Nanobody variants against a bacterial acylphosphatase

The starting design is a 119-residue nanobody that sits against a bacterial acylphosphatase using all three CDR loops and part of its framework. All structures here are modelled, and all binding effects are computed from them rather than measured.

Target sequence: MKRAEIIVNGLVQGVGFRYYVLRHAQKLGLKGYVKNLFSGEVLTVVEGEEYKIEELFNLIKIGPPMSDVKNAFIKWFEPKNEFTKFEIRY

Starting design: EVQLVESGGGVVQPGRSLRLSCAASGFTLSTSEMSWVRQAPGKGLEWIGDIFRKGITFYNPSLKSLVTISRDDSTNTLYLQMNSLRAEDTAIYYCAKEPDGRSGDGELWGKGTLVTVSS

Numbering runs sequentially along each chain, and residues are the binder's unless marked as the target's. E33 in CDR1, F52 in CDR2, and E98, P99 and G101 in CDR3 meet the target loop from Q13 to G16. E98 and E107 form salt bridges with target R18, while W47 and F58 rest against target Y19. Framework residues V37, L45, W47 and W109 gather around target Y90. Each step modifies the running best, initially this design.

Q: Is the binder predicted to bind better with F58Q+S103H?

A: No, worse. F58 in CDR2 lies against target Y19, whereas S103 in CDR3 has no steady partner. Losing the aromatic contact is a plausible cause, but the variant cannot be placed reliably.

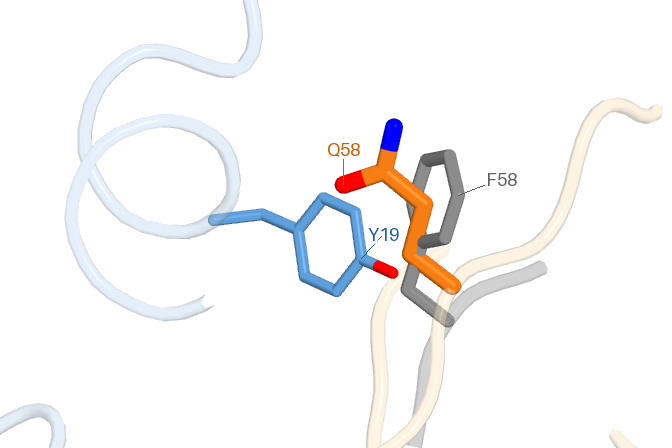
F58Q beside target Y19, with the old side chain gray, the new one orange and target residues blue. Throughout, dashed lines are the polar contacts of just the one model drawn; the discussion ignores those that don't recur across predictions.

Q: What does P99T+D100W do to the modelled strength of the complex?

A: Weakens it. In CDR3, P99 rests on target Q13, and D100 grazes target L11 and Q13. Removing a rigid proline and adding bulk may reshape the loop, though the new contacts are uncertain.

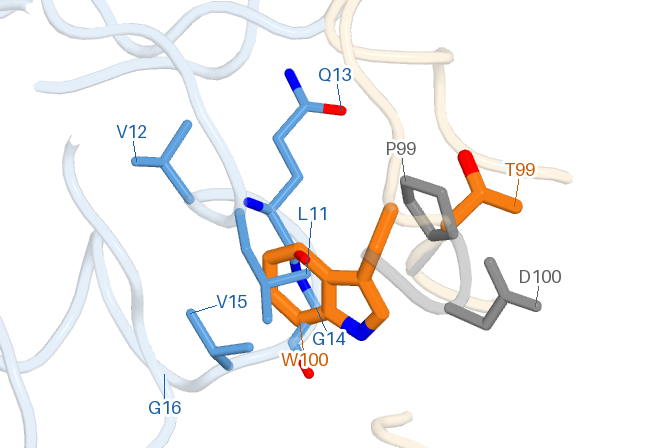
P99T+D100W laid onto the earlier design's pose, beside target L11 through G16.

Q: Any predicted binding benefit from F58I+E98D?

A: None. It's a liability. Besides pairing with target R18, E98 hydrogen-bonds to target N36 and the backbone of target G14. Aspartate may be too short for this, and isoleucine offers target Y19 no ring. No dependable model separates these explanations.

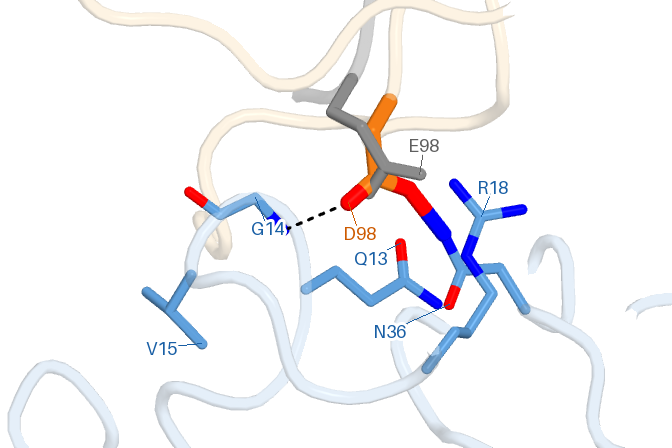
E98D near target G14, R18 and N36.

Q: Is E98Y+G104V expected to bind better or worse than the running best?

A: Worse; predicted binding drops. Tyrosine removes the charge facing target R18, while valine enlarges a CDR3 glycine that skims target F38, S39 and G40. Either could matter, and the variant's placement is unresolved.

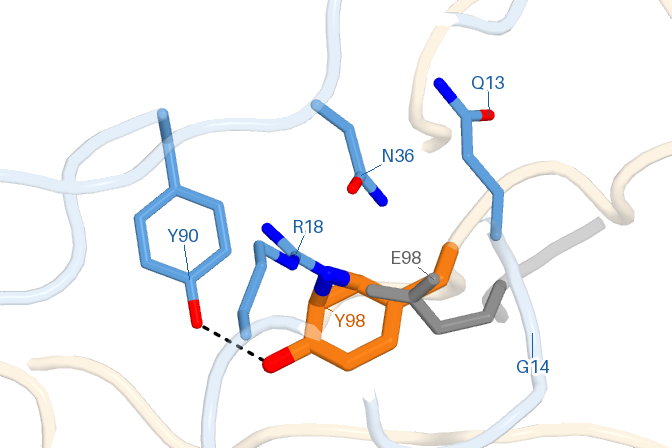
E98Y near target R18, N36 and Y90.

Q: Following S103T+E107P, how does the binder compare with the running best?

A: It is predicted to bind worse. E107 in CDR3 pairs with target R18 and leans on target Y90. Proline restricts the backbone and may distort the loop, but no reliable structure confirms this.

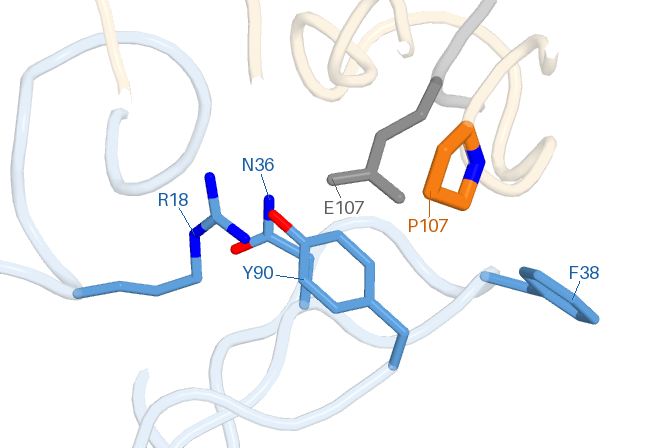
E107P near target R18, F38 and Y90.

Q: Does modelled binding improve with E98L+S103L?

A: No, it worsens. Leucine cannot supply E98's salt bridge or side-chain hydrogen bonds. Since S103 has no lasting contact, position 98 is the likelier cause, although where either leucine settles is unknown.

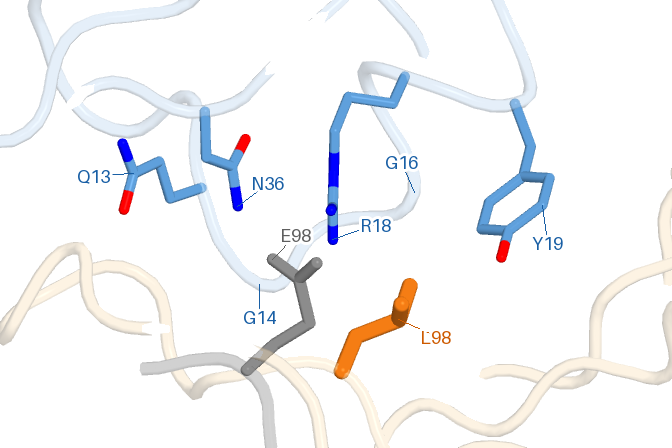
E98L near target G14, R18 and N36.

Q: What does D100F+E107Q do to predicted binding strength?

A: Weakens it. Glutamine drops the charge that E107 offers target R18, and phenylalanine adds a ring where D100 brushes the target loop. Without a trustworthy pose, neither change can be singled out.

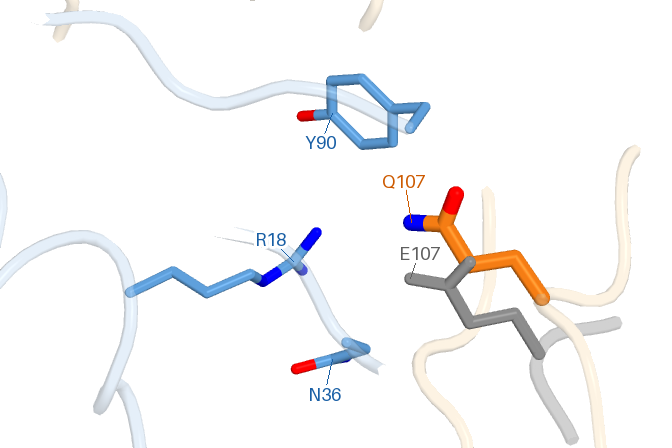
E107Q near target R18, N36 and Y90.

Q: Any expected benefit from E33K+F58R?

A: None; the pair is a predicted liability. E33 hydrogen-bonds to the backbone of target V15 and G16, and lysine cannot accept such bonds. It may also repel target R18, while arginine replaces the ring against target Y19. The new arrangement is uncertain.

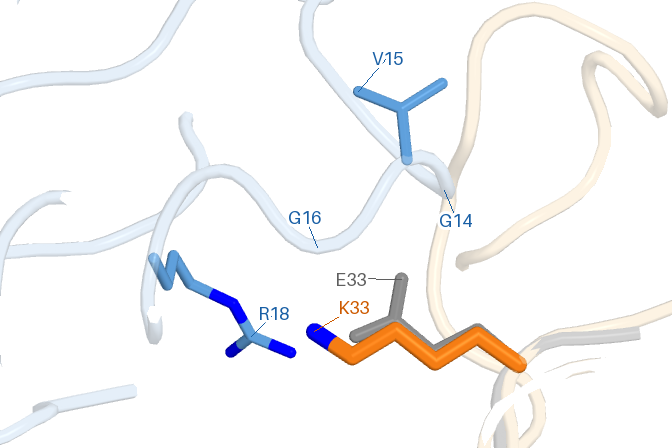
E33K laid onto the earlier design's pose, near target G14, V15, G16 and R18.

Q: Would F58Y+E107F be expected to bind better or worse?

A: Worse; computed binding falls. Tyrosine preserves the ring that faces target Y19, while phenylalanine replaces the acid beside target R18 and Y90. That second ring may fit poorly, but the model settles on no clear placement.

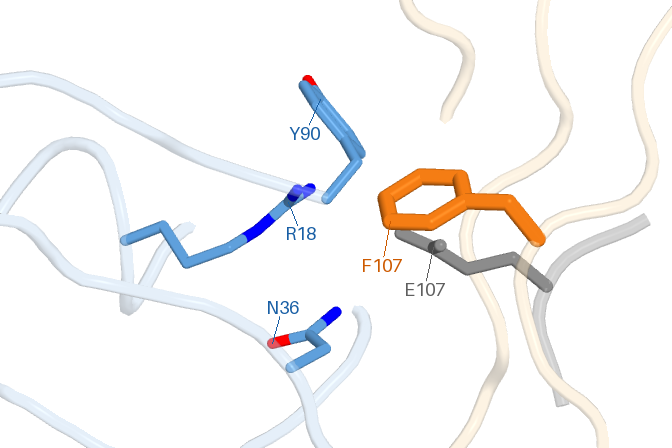
E107F near target R18, N36 and Y90.

Q: Following F58Y+E107I, how does the binder compare?

A: It is predicted to bind better and becomes the running best. Y58 still meets target Y19, and I107 keeps the contact with target Y90 while giving up the salt bridge. Target R18 gains E33 and D50 as partners, and E33 adds a hydrogen bond to the backbone of target G14. The previous step also carries Y58, so isoleucine suits position 107 better than phenylalanine, perhaps because it is more compact. Y58's own contribution is not isolated.

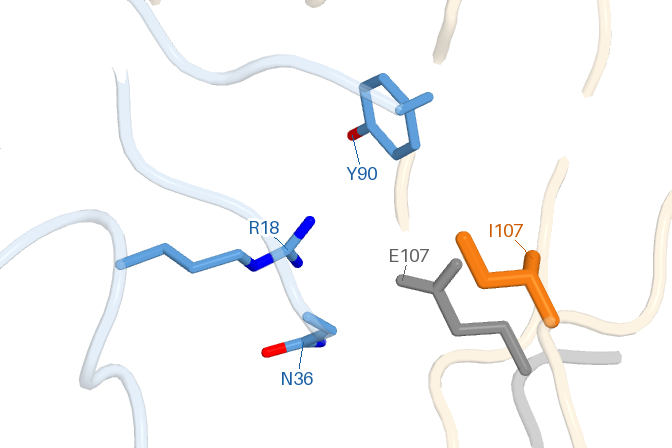
E107I near target R18, N36 and Y90.

Q: Is the binder predicted to bind better with S35W+F52I?

A: No, far worse. S35 in CDR1 lies just within reach of target R18 and Y90, and F52 now rests on target V15. Tryptophan may crowd the interface and isoleucine may cover the loop less well, though neither can be located confidently.

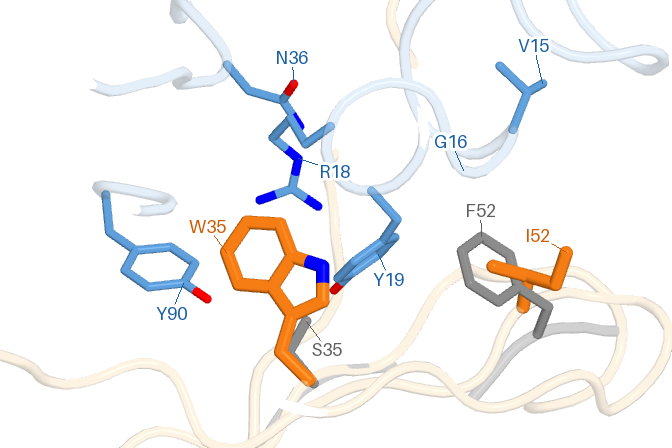
S35W+F52I near target V15, R18 and Y90.

Q: What does R53Y+D105M do to the modelled strength of the complex?

A: Strengthens it, and both changes carry forward. In CDR2, R53 only grazes target M66, whereas Y53 packs against it, a favorable pairing of ring and methionine. Position 105 in CDR3 merely brushes target F38 before and after. F52 also gains contact with target G14, and E98 a hydrogen bond to target Y90. The contacts suggest a role for Y53, but the credit belongs to the pair.

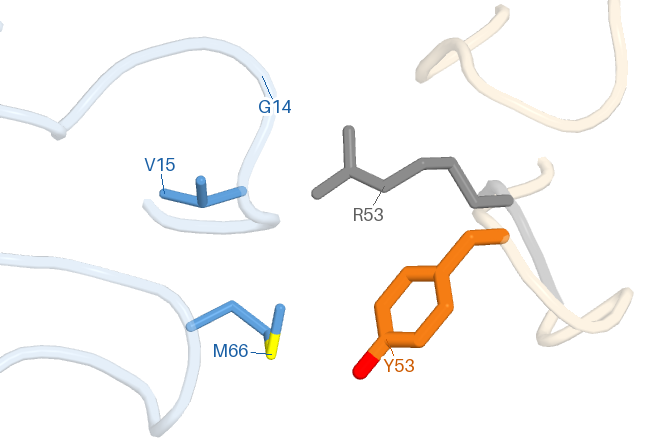
R53Y near target G14, V15 and M66.

Q: Any predicted benefit from Y58F+I107M?

A: None. It's a major liability. Y58 loses its hydroxyl beside target Y19, and a flexible chain replaces the branched one against target Y90. With no reliable pose, the contacts do not explain why such mild changes cost so much.

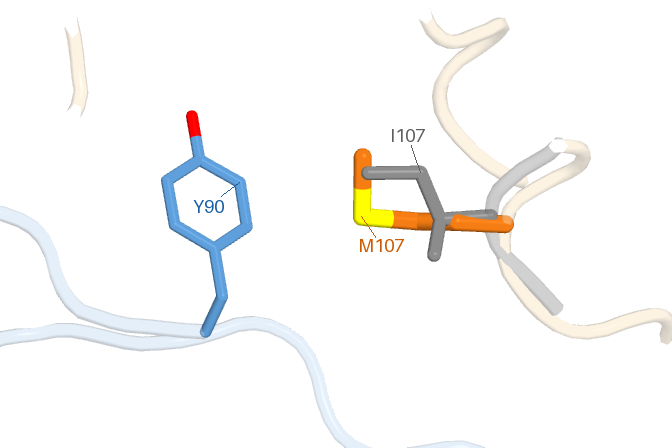
I107M beside target Y90.

Q: Is F52Y+G106F expected to bind better or worse than the running best?

A: Far worse. F52 fits against target G14, V15 and G16, but Y52 only skims target G14, V15 and M66, suggesting little room for a hydroxyl. In CDR3, F106 makes fuller contact with target F38 than glycine does, yet it may also strain the loop. An added contact does not guarantee a gain.

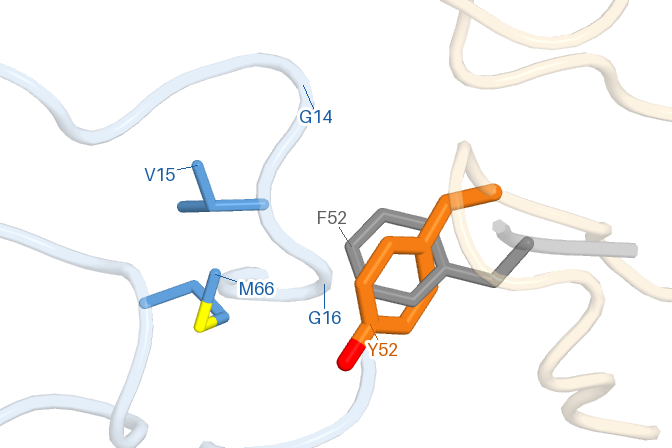
F52Y near target G14, V15, G16 and M66.

Q: Following P99T alone, how does the binder compare?

A: It is predicted to bind far worse. P99 now lies against target Q13 and N36 and shares a backbone hydrogen bond with target G14. Threonine's contacts are unresolved, but this single change shows that the proline matters, probably by holding CDR3 in shape.

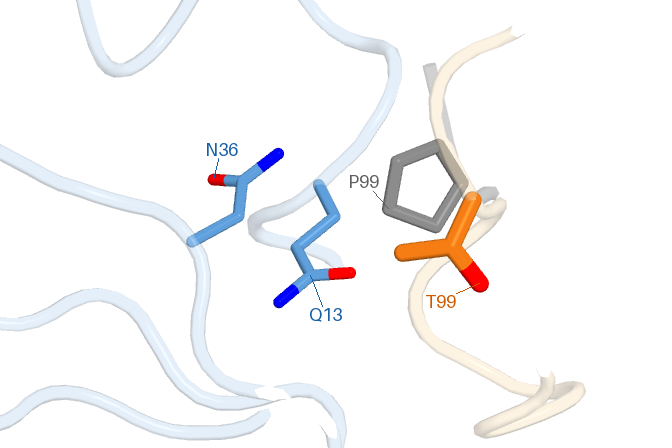
P99T near target Q13 and N36.

Q: Does computed binding improve with E98W+P99Q?

A: No, it is much worse. The pair removes that proline along with the acid that links target R18, N36 and Y90. No dependable structure emerges, and either loss might be enough.

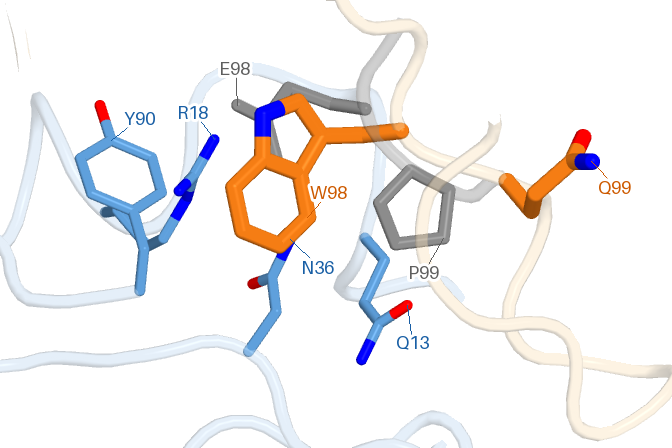
E98W+P99Q near target Q13, R18, N36 and Y90.

Q: What does G101S do to predicted binding strength?

A: Strengthens it, giving a new running best. G101 only lightly touches target Q13 and G40. S101 hydrogen-bonds to the backbone of target G10, V12 and Q13, rests on target L11, and also bonds to target Q13 through its own backbone. A small hydroxyl side chain seems well matched to this loop's exposed peptide groups. Elsewhere, R102 gains contact with target L11, while target Y90 gains a hydrogen bond from S35 and packing from E98.

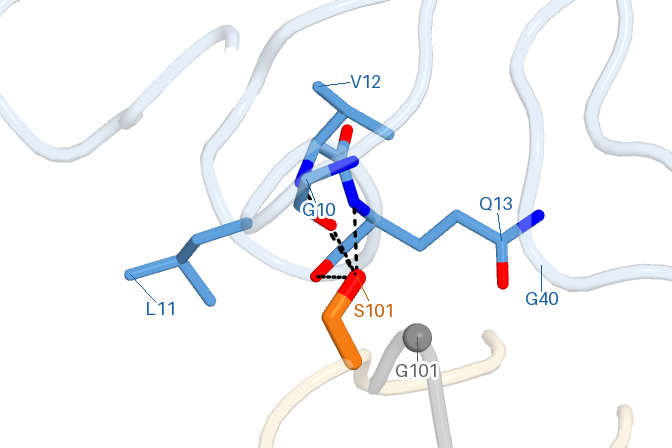
G101S near target G10, L11, V12 and Q13.

Q: Any expected benefit from S101F+M105D?

A: None; predicted binding falls sharply. Phenylalanine cannot make serine's side-chain hydrogen bonds and may be too large for the target loop. M105 has no steady contact by now, which points toward position 101, but the changes are not separated and the pose is uncertain.

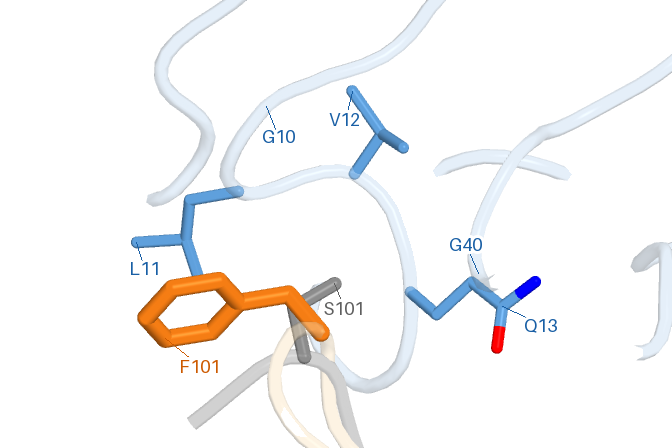
S101F near target G10, L11, V12 and Q13.

The overall best carries R53Y+F58Y+G101S+D105M+E107I. It is predicted to bind far better than the start, with a confidently modelled interface.

Final design: EVQLVESGGGVVQPGRSLRLSCAASGFTLSTSEMSWVRQAPGKGLEWIGDIFYKGITYYNPSLKSLVTISRDDSTNTLYLQMNSLRAEDTAIYYCAKEPDSRSGMGILWGKGTLVTVSS

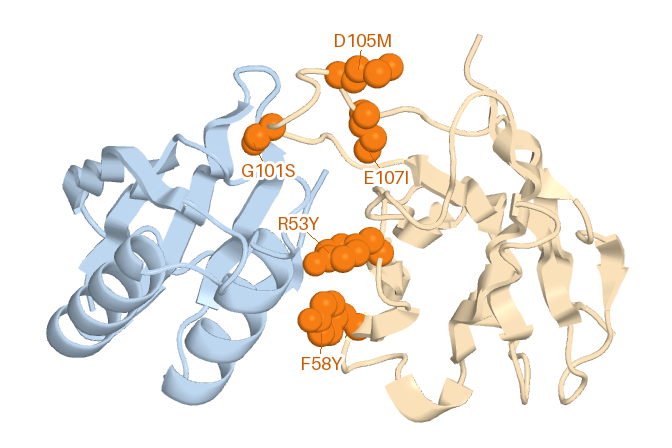
The whole final complex, with the target pale blue, the binder pale orange and side chains that differ from the start as orange spheres.

The predictions favor a binder that closely follows the target loop from G10 to G16, with serine at 101 for backbone hydrogen bonds, proline at 99 and phenylalanine at 52. They favor acids at 33, 50 and 98 around target R18, and tyrosines at 53 and 58 against target M66 and Y19 respectively. Target Y90 is best served by a compact, branched hydrophobe at 107, alongside V37, W47, W109 and the small polar S35.

The clearest change to avoid is P99T. On the less direct evidence of paired changes, the predictions also disfavor replacing E98 or F52, reversing the charge at 33, removing the ring at 58, and placing bulky rings at 35, 100, 101, 106 or 107.